The target was a MADF domain-containing protein from Strongyloidea.

Target sequence: MDFAAKCQLISLVEEEECIWNPSIEDYSRLDKKNASWNRIHAAMAENGYSGGLLELKTQWKNLRDQWRKNQLNRGGVNCRPWTFEKHLLFLATAQNEA

Starting minibinder sequence: QSLDEFEDELFELKREQRRRIRRLKRRAEKRGSREEKRRVAALKRLFNRLFAAYYNIMYGDDLDVPAKRRRAEKLLQAIKKALARLR

Predicted starting complex, target first:
């Protein structure tokens, strides 16, 4: 999955708050999460993505896990921030509740 | 306008789009309006298509810099026009 497709995935996930924000009621609702992932997959397919839903979920998990790792390793950041950092800034708003 | 400046502007427009969509969604829920909820869904699809087009043009390898600049300018103007209609 190329860089542009990953940026699109991140943007679509940001619009689906129940996937990433534990402070809203829908976060615990499996039906809401399933509907969100179906919308994300449909939007990705409309723009040329030919893979499956499982690949999208896996890509999201890897991006989120790397973001979390980067937040924990604050001494490892040099003058070159991680490429997806700006795209994932919305995840910081969910951490305020931990 | 440089390609980096287009990217900065995209992130600003994306932040504004998210704020306005959240506002419209809360209003539709408070009013219980199915028509307003459908409008919010349609607006989400429109902006997501515009953002996807930007990513494909700007991060793809098929266009030279002048072509990327022309296409990015048109896309950012389309996003700005769509945002102005969300009052």
């Amino acid at each position: 999955m190329d860089f542009a497709a990953k940026c699109q995935l991140i943007s679509l996930v940001e619009e689906e708050e129940c996937i990433w924000n534990p402070s809203i009621e829908d976060y615990s609702r499996l039906d809401k999460k399933n509907a969100s992932w179906n919308r994300i997959h449909a939007a990705m397919a409309e723009n040329g993505y030919s893979g499956g839903l499982l690949e999208l979920k896996t890509q999201w998990k890897n991006l989120r896990d790397q973001w979390r790792k980067n937040q924990l390793n604050r001494g490892g950041v040099n003058c070159r921030p991680w490429t997806f950092e700006k795209h994932l800034l919305f995840l910081a708003t969910a951490q305020n509740e931990a | 306008q440089s390609l980096d400046e287009f990217e900065d502007e995209l992130f600003e427009l994306k932040r504004e789009q998210r704020r306005r969509i959240r506002r419209l969604k809360r209003r539709a829920e408070k009013r219980g309006s199915r028509e307003e909820k459908r409008r919010v869904a349609a607006l989400k699809r429109l902006f997501n298509r515009l953002f996807a087009a930007y990513y494909n043009i700007m991060y793809g390898d098929d266009l030279d810099v002048p072509a990327k600049r022309r296409r990015a300018e048109k896309l950012l103007q389309a996003i700005k026009k769509a945002l102005a209609r969300l009052r």

Every structure and effect described here came from a computational prediction of the interface, not from measurement.

## Round 1: Y59F

Y59, on the binder's second helix, rested against target residues F3, A4 and C7. Y59F removed its hydroxyl. Relative to the starting design, predicted affinity was lowered. The mutant could not be placed reliably on the target, so a role for the hydroxyl was only an inference. The starting sequence remained the working design.

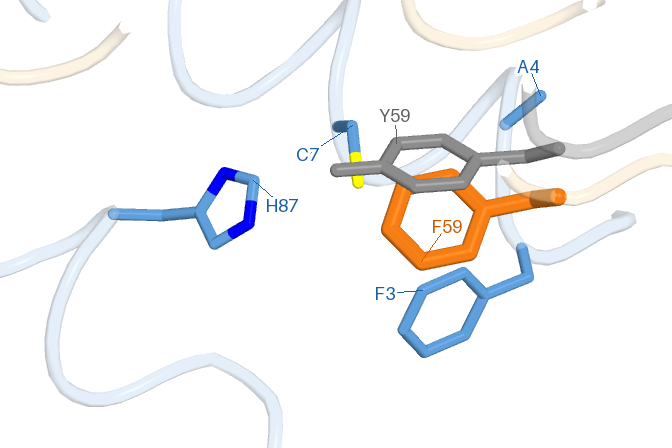
Y59F, with the old side chain in gray, the new one in orange, and target residues F3, A4, C7 and H87 in blue. Each close-up shows one of several predicted models, with close polar atoms joined by dashes; the discussion ignores those that don't recur across predictions.

## Round 2: N48G

Binder N48, also on helix 2, touched target L12. The takeaway for N48G was that predicted binding deteriorated sharply, and the mutation was dropped. No dependable complex emerged, but glycine has no side chain and favors helices poorly, so both packing and helix stability may have suffered.

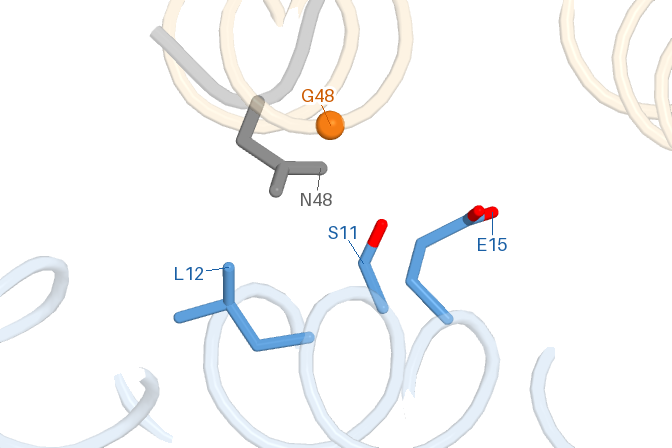
N48G beside target residues S11, L12 and E15.

## Round 3: Y59W

Y59W put a larger ring where the binder's tyrosine met target F3, A4 and C7. The computed verdict was strongly destabilizing for binding, so tyrosine stayed. The new contacts were uncertain, though the bulkier indole may have fitted this end of the target helix poorly.

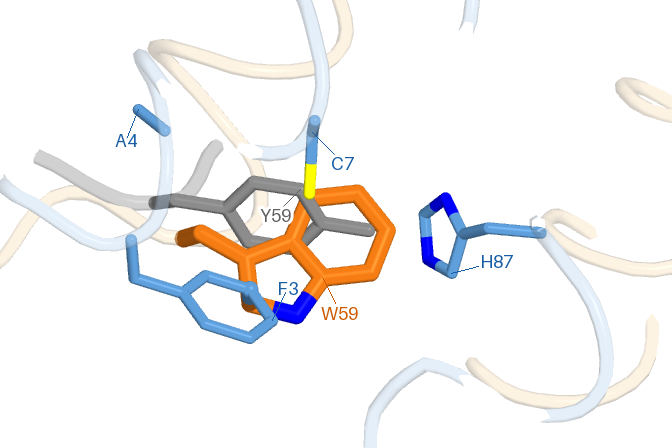
Y59W with target residues F3, A4, C7 and H87.

## Round 4: Y59S

Y59S kept a hydroxyl at this binder position but removed the ring that lay against target F3, A4 and C7. Introducing it brought a decline in predicted binding, and it was set aside. The model gave no trustworthy arrangement, but serine was probably too short to replace the ring's packing.

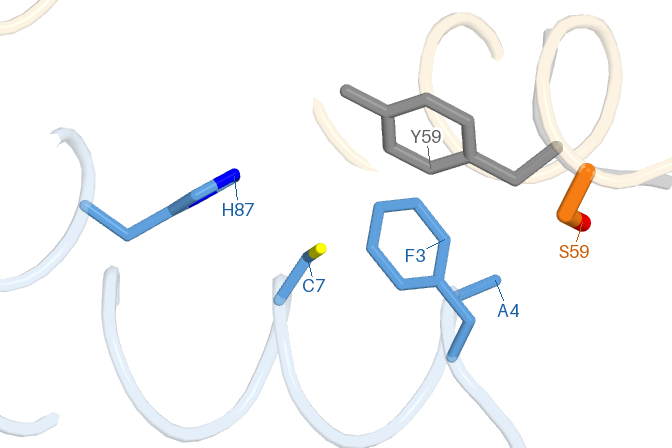
Y59S near target residues F3, A4, C7 and H87.

## Round 5: Y59M

Y59M offered the same target patch, F3, A4 and C7, a flexible hydrophobic chain in place of the binder's ring. With it, the modelled hold on the target loosened greatly, and the working design stood. No reliable structure explained why methionine fared so badly, but hydrophobic character alone seemed insufficient here.

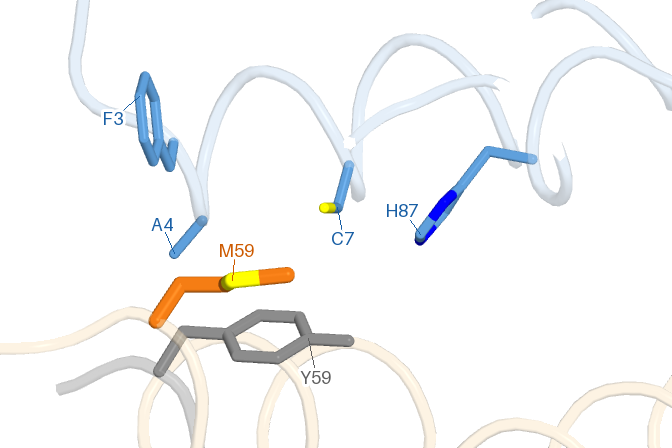
Y59M alongside target residues F3, A4, C7 and H87.

## Round 6: A52K

A52, on binder helix 2, set its methyl group against target Q8. A52K substituted a long, positively charged side chain. Per the model, this probably impaired recognition of the target severely, and it was not kept. The binder's placement was uncertain; one possible cost was burying a charge without a partner.

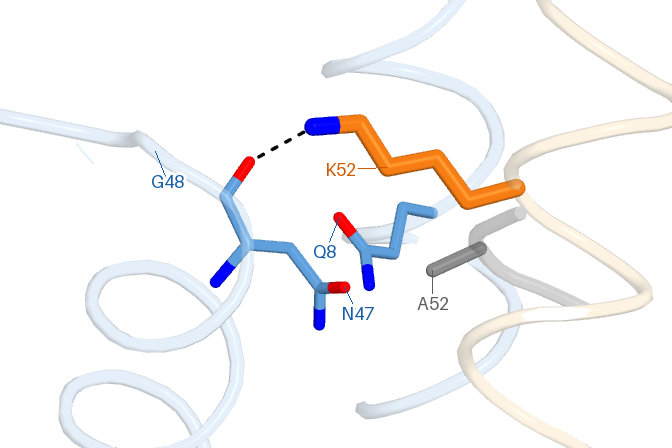
A52K with target residues Q8, N47 and G48.

## Round 7: Y55S

Y55, on binder helix 2, contacted target A4, C7, Q8 and H87, and Y55S cut it back to a small polar group. Predicted affinity fell far below that of the working design, which was retained. There was no convincing complex to inspect, but serine presumably could not bridge the two target segments that the ring had touched.

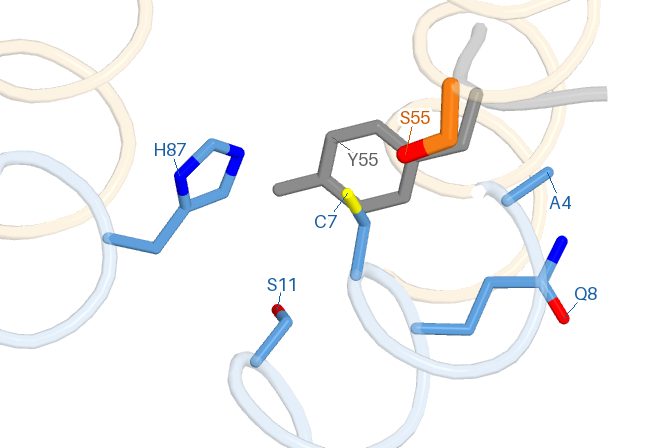
Y55S among target residues A4, C7, Q8, S11 and H87.

## Round 8: A52E/Y55F

A52E/Y55F placed a negative charge where binder A52 touched target Q8, and took the hydroxyl from the binder ring lying against target A4, C7, Q8 and H87. The takeaway was a steep deterioration in predicted binding, and neither mutation was kept. The contacts could not be assigned. A buried glutamate might have been costly, but neither change was tested alone.

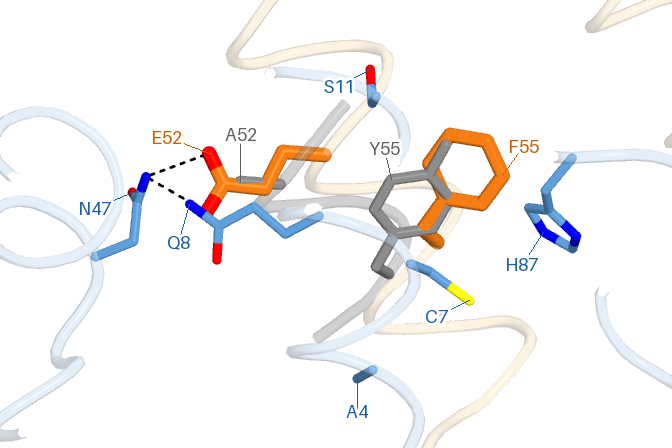
A52E/Y55F with target residues A4, C7, Q8, S11, N47 and H87.

## Round 9: A52F

A52F replaced the binder's methyl group beside target Q8 with a large, uncharged ring. The computed verdict was strongly stabilizing for binding, and this variant became the working design.

F52 kept the contact with target Q8 and also reached L12 and N47. Elsewhere, binder K14 settled against target S11 and binder N56 formed a hydrogen bond to target Q8, while binder N48 lost touch with target L12. The ring probably filled space that alanine had left open, which suggested that lysine's problem had been charge or flexibility more than size.

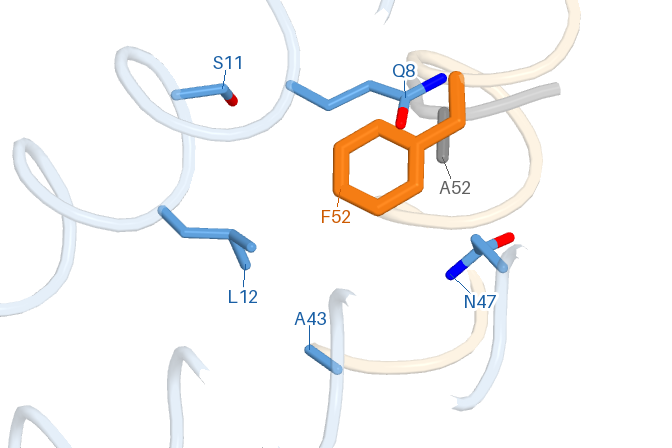
A52F beside target residues Q8, S11, L12, A43 and N47.

## Round 10: Y55S

Y55S was tried again, now with F52 in place. Binder Y55 still lay against target A4, C7, Q8 and H87. Introducing serine produced a large decline in predicted binding, and it was discarded. S55 reached only target Q8, and binder K14 no longer rested on target S11. The ring at position 52 apparently could not make up for losing its neighbor.

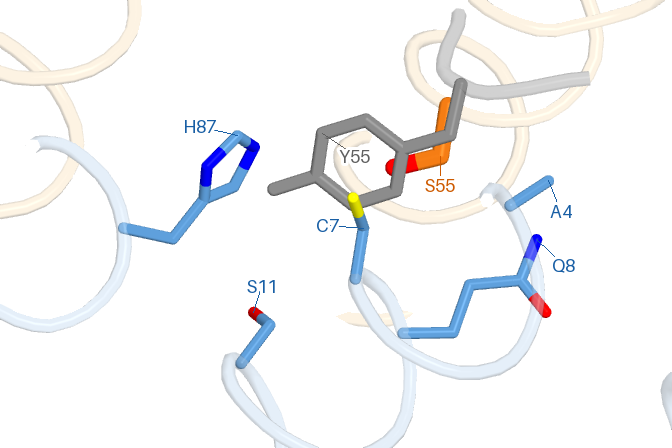
Y55S with target residues A4, C7, Q8, S11 and H87.

## Round 11: Y55W/Y59F

Y55W/Y59F changed two binder rings at once. Y55 had touched target A4, C7, Q8 and H87, while Y59 by now met target F3, A4, C7 and H87 and formed a hydrogen bond to that histidine. With the pair, the predicted hold on the target tightened, and both mutations joined the working design.

W55 kept the tyrosine's partners and added target S11. F59 kept target F3, A4 and C7 but exchanged H87 for T83. Binder R18 gained a hydrogen bond to the backbone of target E14, binder K44 a salt bridge to target E15, and binder R45 a contact with target E46. Hydrogen bonds from binder N48 to target E15 and from binder N56 to target Q8 disappeared, as did the contact between binder F52 and target L12.

Broader packing by tryptophan was a plausible contributor, since Y59F alone had been unfavorable. However, that test preceded A52F, and Y55W was never tried alone, so the gain could be credited only to the pair.

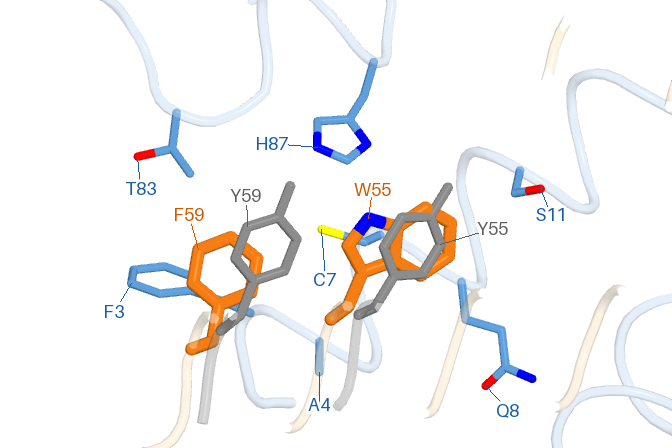
Y55W/Y59F among target residues F3, A4, C7, Q8, S11, T83 and H87.

## Round 12: F11W/F52A

F11W/F52A enlarged the ring on binder helix 1 that leaned on target K86 and H87, and removed the helix 2 ring then touching target A4, Q8 and N47. According to the model, this probably impaired recognition greatly, and both changes were rejected. No secure placement was found. Undoing the favorable A52F was a likely cause, although the effect of F11W remained unknown.

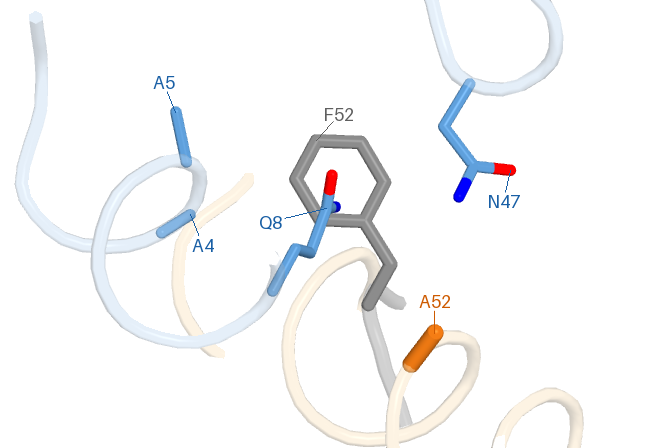
F52A near target residues A4, A5, Q8 and N47.

## Round 13: R18H/R45Y

R18H/R45Y replaced two binder arginines. R18, on helix 1, formed salt bridges with target E14 and E15, besides lying against E14 and hydrogen bonding to its backbone. R45, on helix 2, touched target E46. Relative to the working design, predicted affinity was much lower, so both arginines stayed.

H18 retained only the packing against target E14, and Y45 merely grazed target E46. Binder K44 lost its salt bridge to target E15 and binder F59 left target T83, although binder R22 paired with target E17. Removing positive charge opposite these glutamates probably hurt, but the cost could not be divided between the mutations.

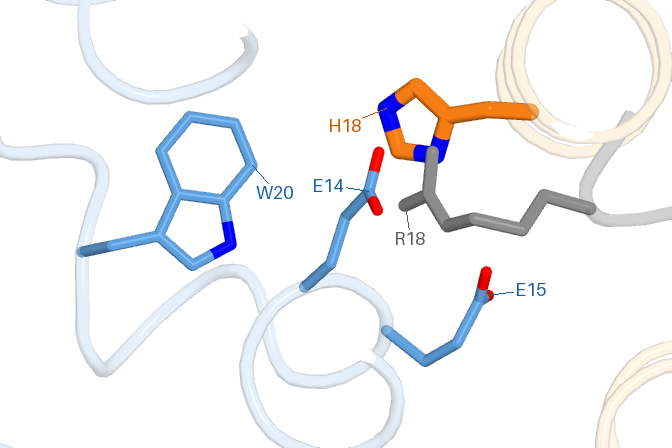
R18H with target residues E14, E15 and W20.

## Round 14: N48H

At this stage binder N48 formed a hydrogen bond with target Q8, and N48H exchanged its amide for an imidazole ring. The takeaway was that predicted binding improved, and the mutation was carried forward. H48 lay against target L12 and E15 and hydrogen bonded to E15. Histidine probably suited this mixed surface by offering both a ring for packing and a polar nitrogen, neither of which a glycine at this site could supply.

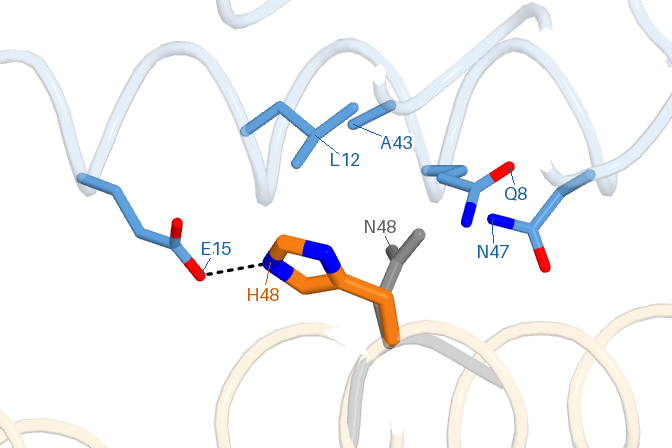
N48H beside target residues Q8, L12, E15, A43 and N47.

## Round 15: A67E

A67E added a negative charge on binder helix 3, where alanine made no consistent contact with the target. The computed verdict was strongly destabilizing for binding, and alanine was retained. E67 made no consistent contact either, so the interface did not explain the result.

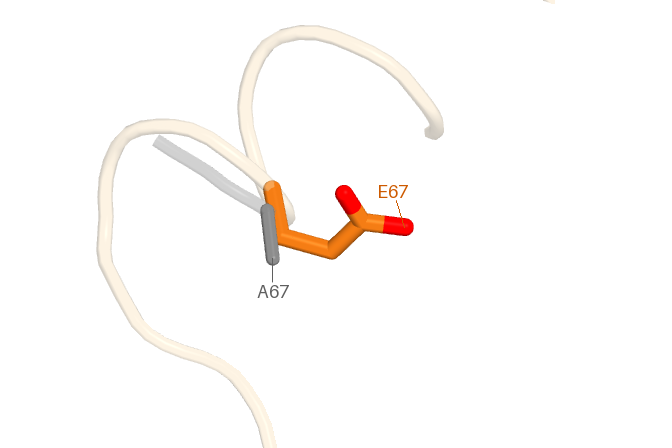
A67E, with no target residue close enough to be drawn.

## Round 16: E7S

E7, on binder helix 1, only brushed target K86. Introducing E7S gave no appreciable shift in predicted binding, and the working design stayed as it was. S7 had no lasting target contact, suggesting that the glutamate had contributed little.

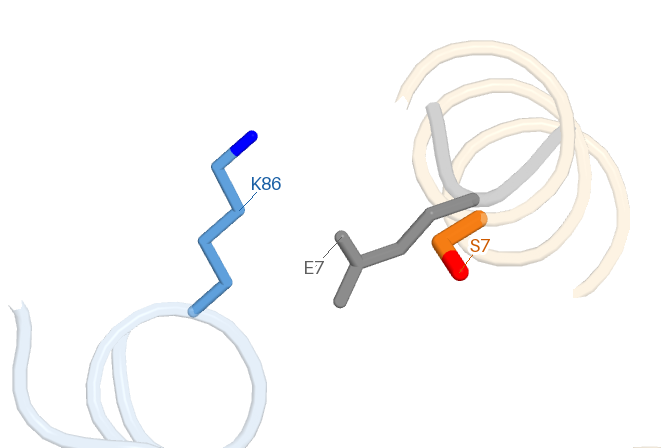
E7S near target residue K86.

## The final design and the target's preferences

The best design carried N48H/A52F/Y55W/Y59F. It had a confidently modelled interface and was predicted to bind far better than the starting design.

Final sequence: QSLDEFEDELFELKREQRRRIRRLKRRAEKRGSREEKRRVAALKRLFHRLFFAYWNIMFGDDLDVPAKRRRAEKLLQAIKKALARLR

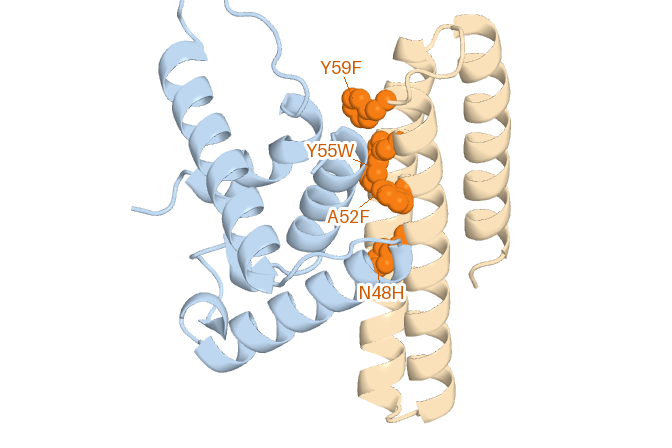
The final complex, with the target in pale blue, the binder in pale orange, and side chains that differ from the start as orange spheres.

The predictions favored a stripe of rings along binder helix 2. Position 48 did best with a polar ring against target L12 and E15, and position 52 with an uncharged aromatic against target A4, Q8 and N47. Position 55 called for a large ring reaching from target A4, C7, Q8 and S11 across to H87. Position 59, beside target F3 and C7, preferred a single six-membered ring: tyrosine at the start, or phenylalanine when accompanied by W55.

Around that stripe, the favored design matched charges. Binder K14, R18 and K44 faced target E14 and E15, binder R45 paired with target E46, and binder D8 paired with target K86. Nearby, the ring of binder F11 covered target K86 and H87.

On the binder, the predictions disfavored glycine at 48, lysine or a return to alanine at 52, serine at 55, and tryptophan, methionine or serine at 59. They also argued against A52E/Y55F, against replacing R18 and R45 together, and against glutamate at 67, even though that position lay away from the interface.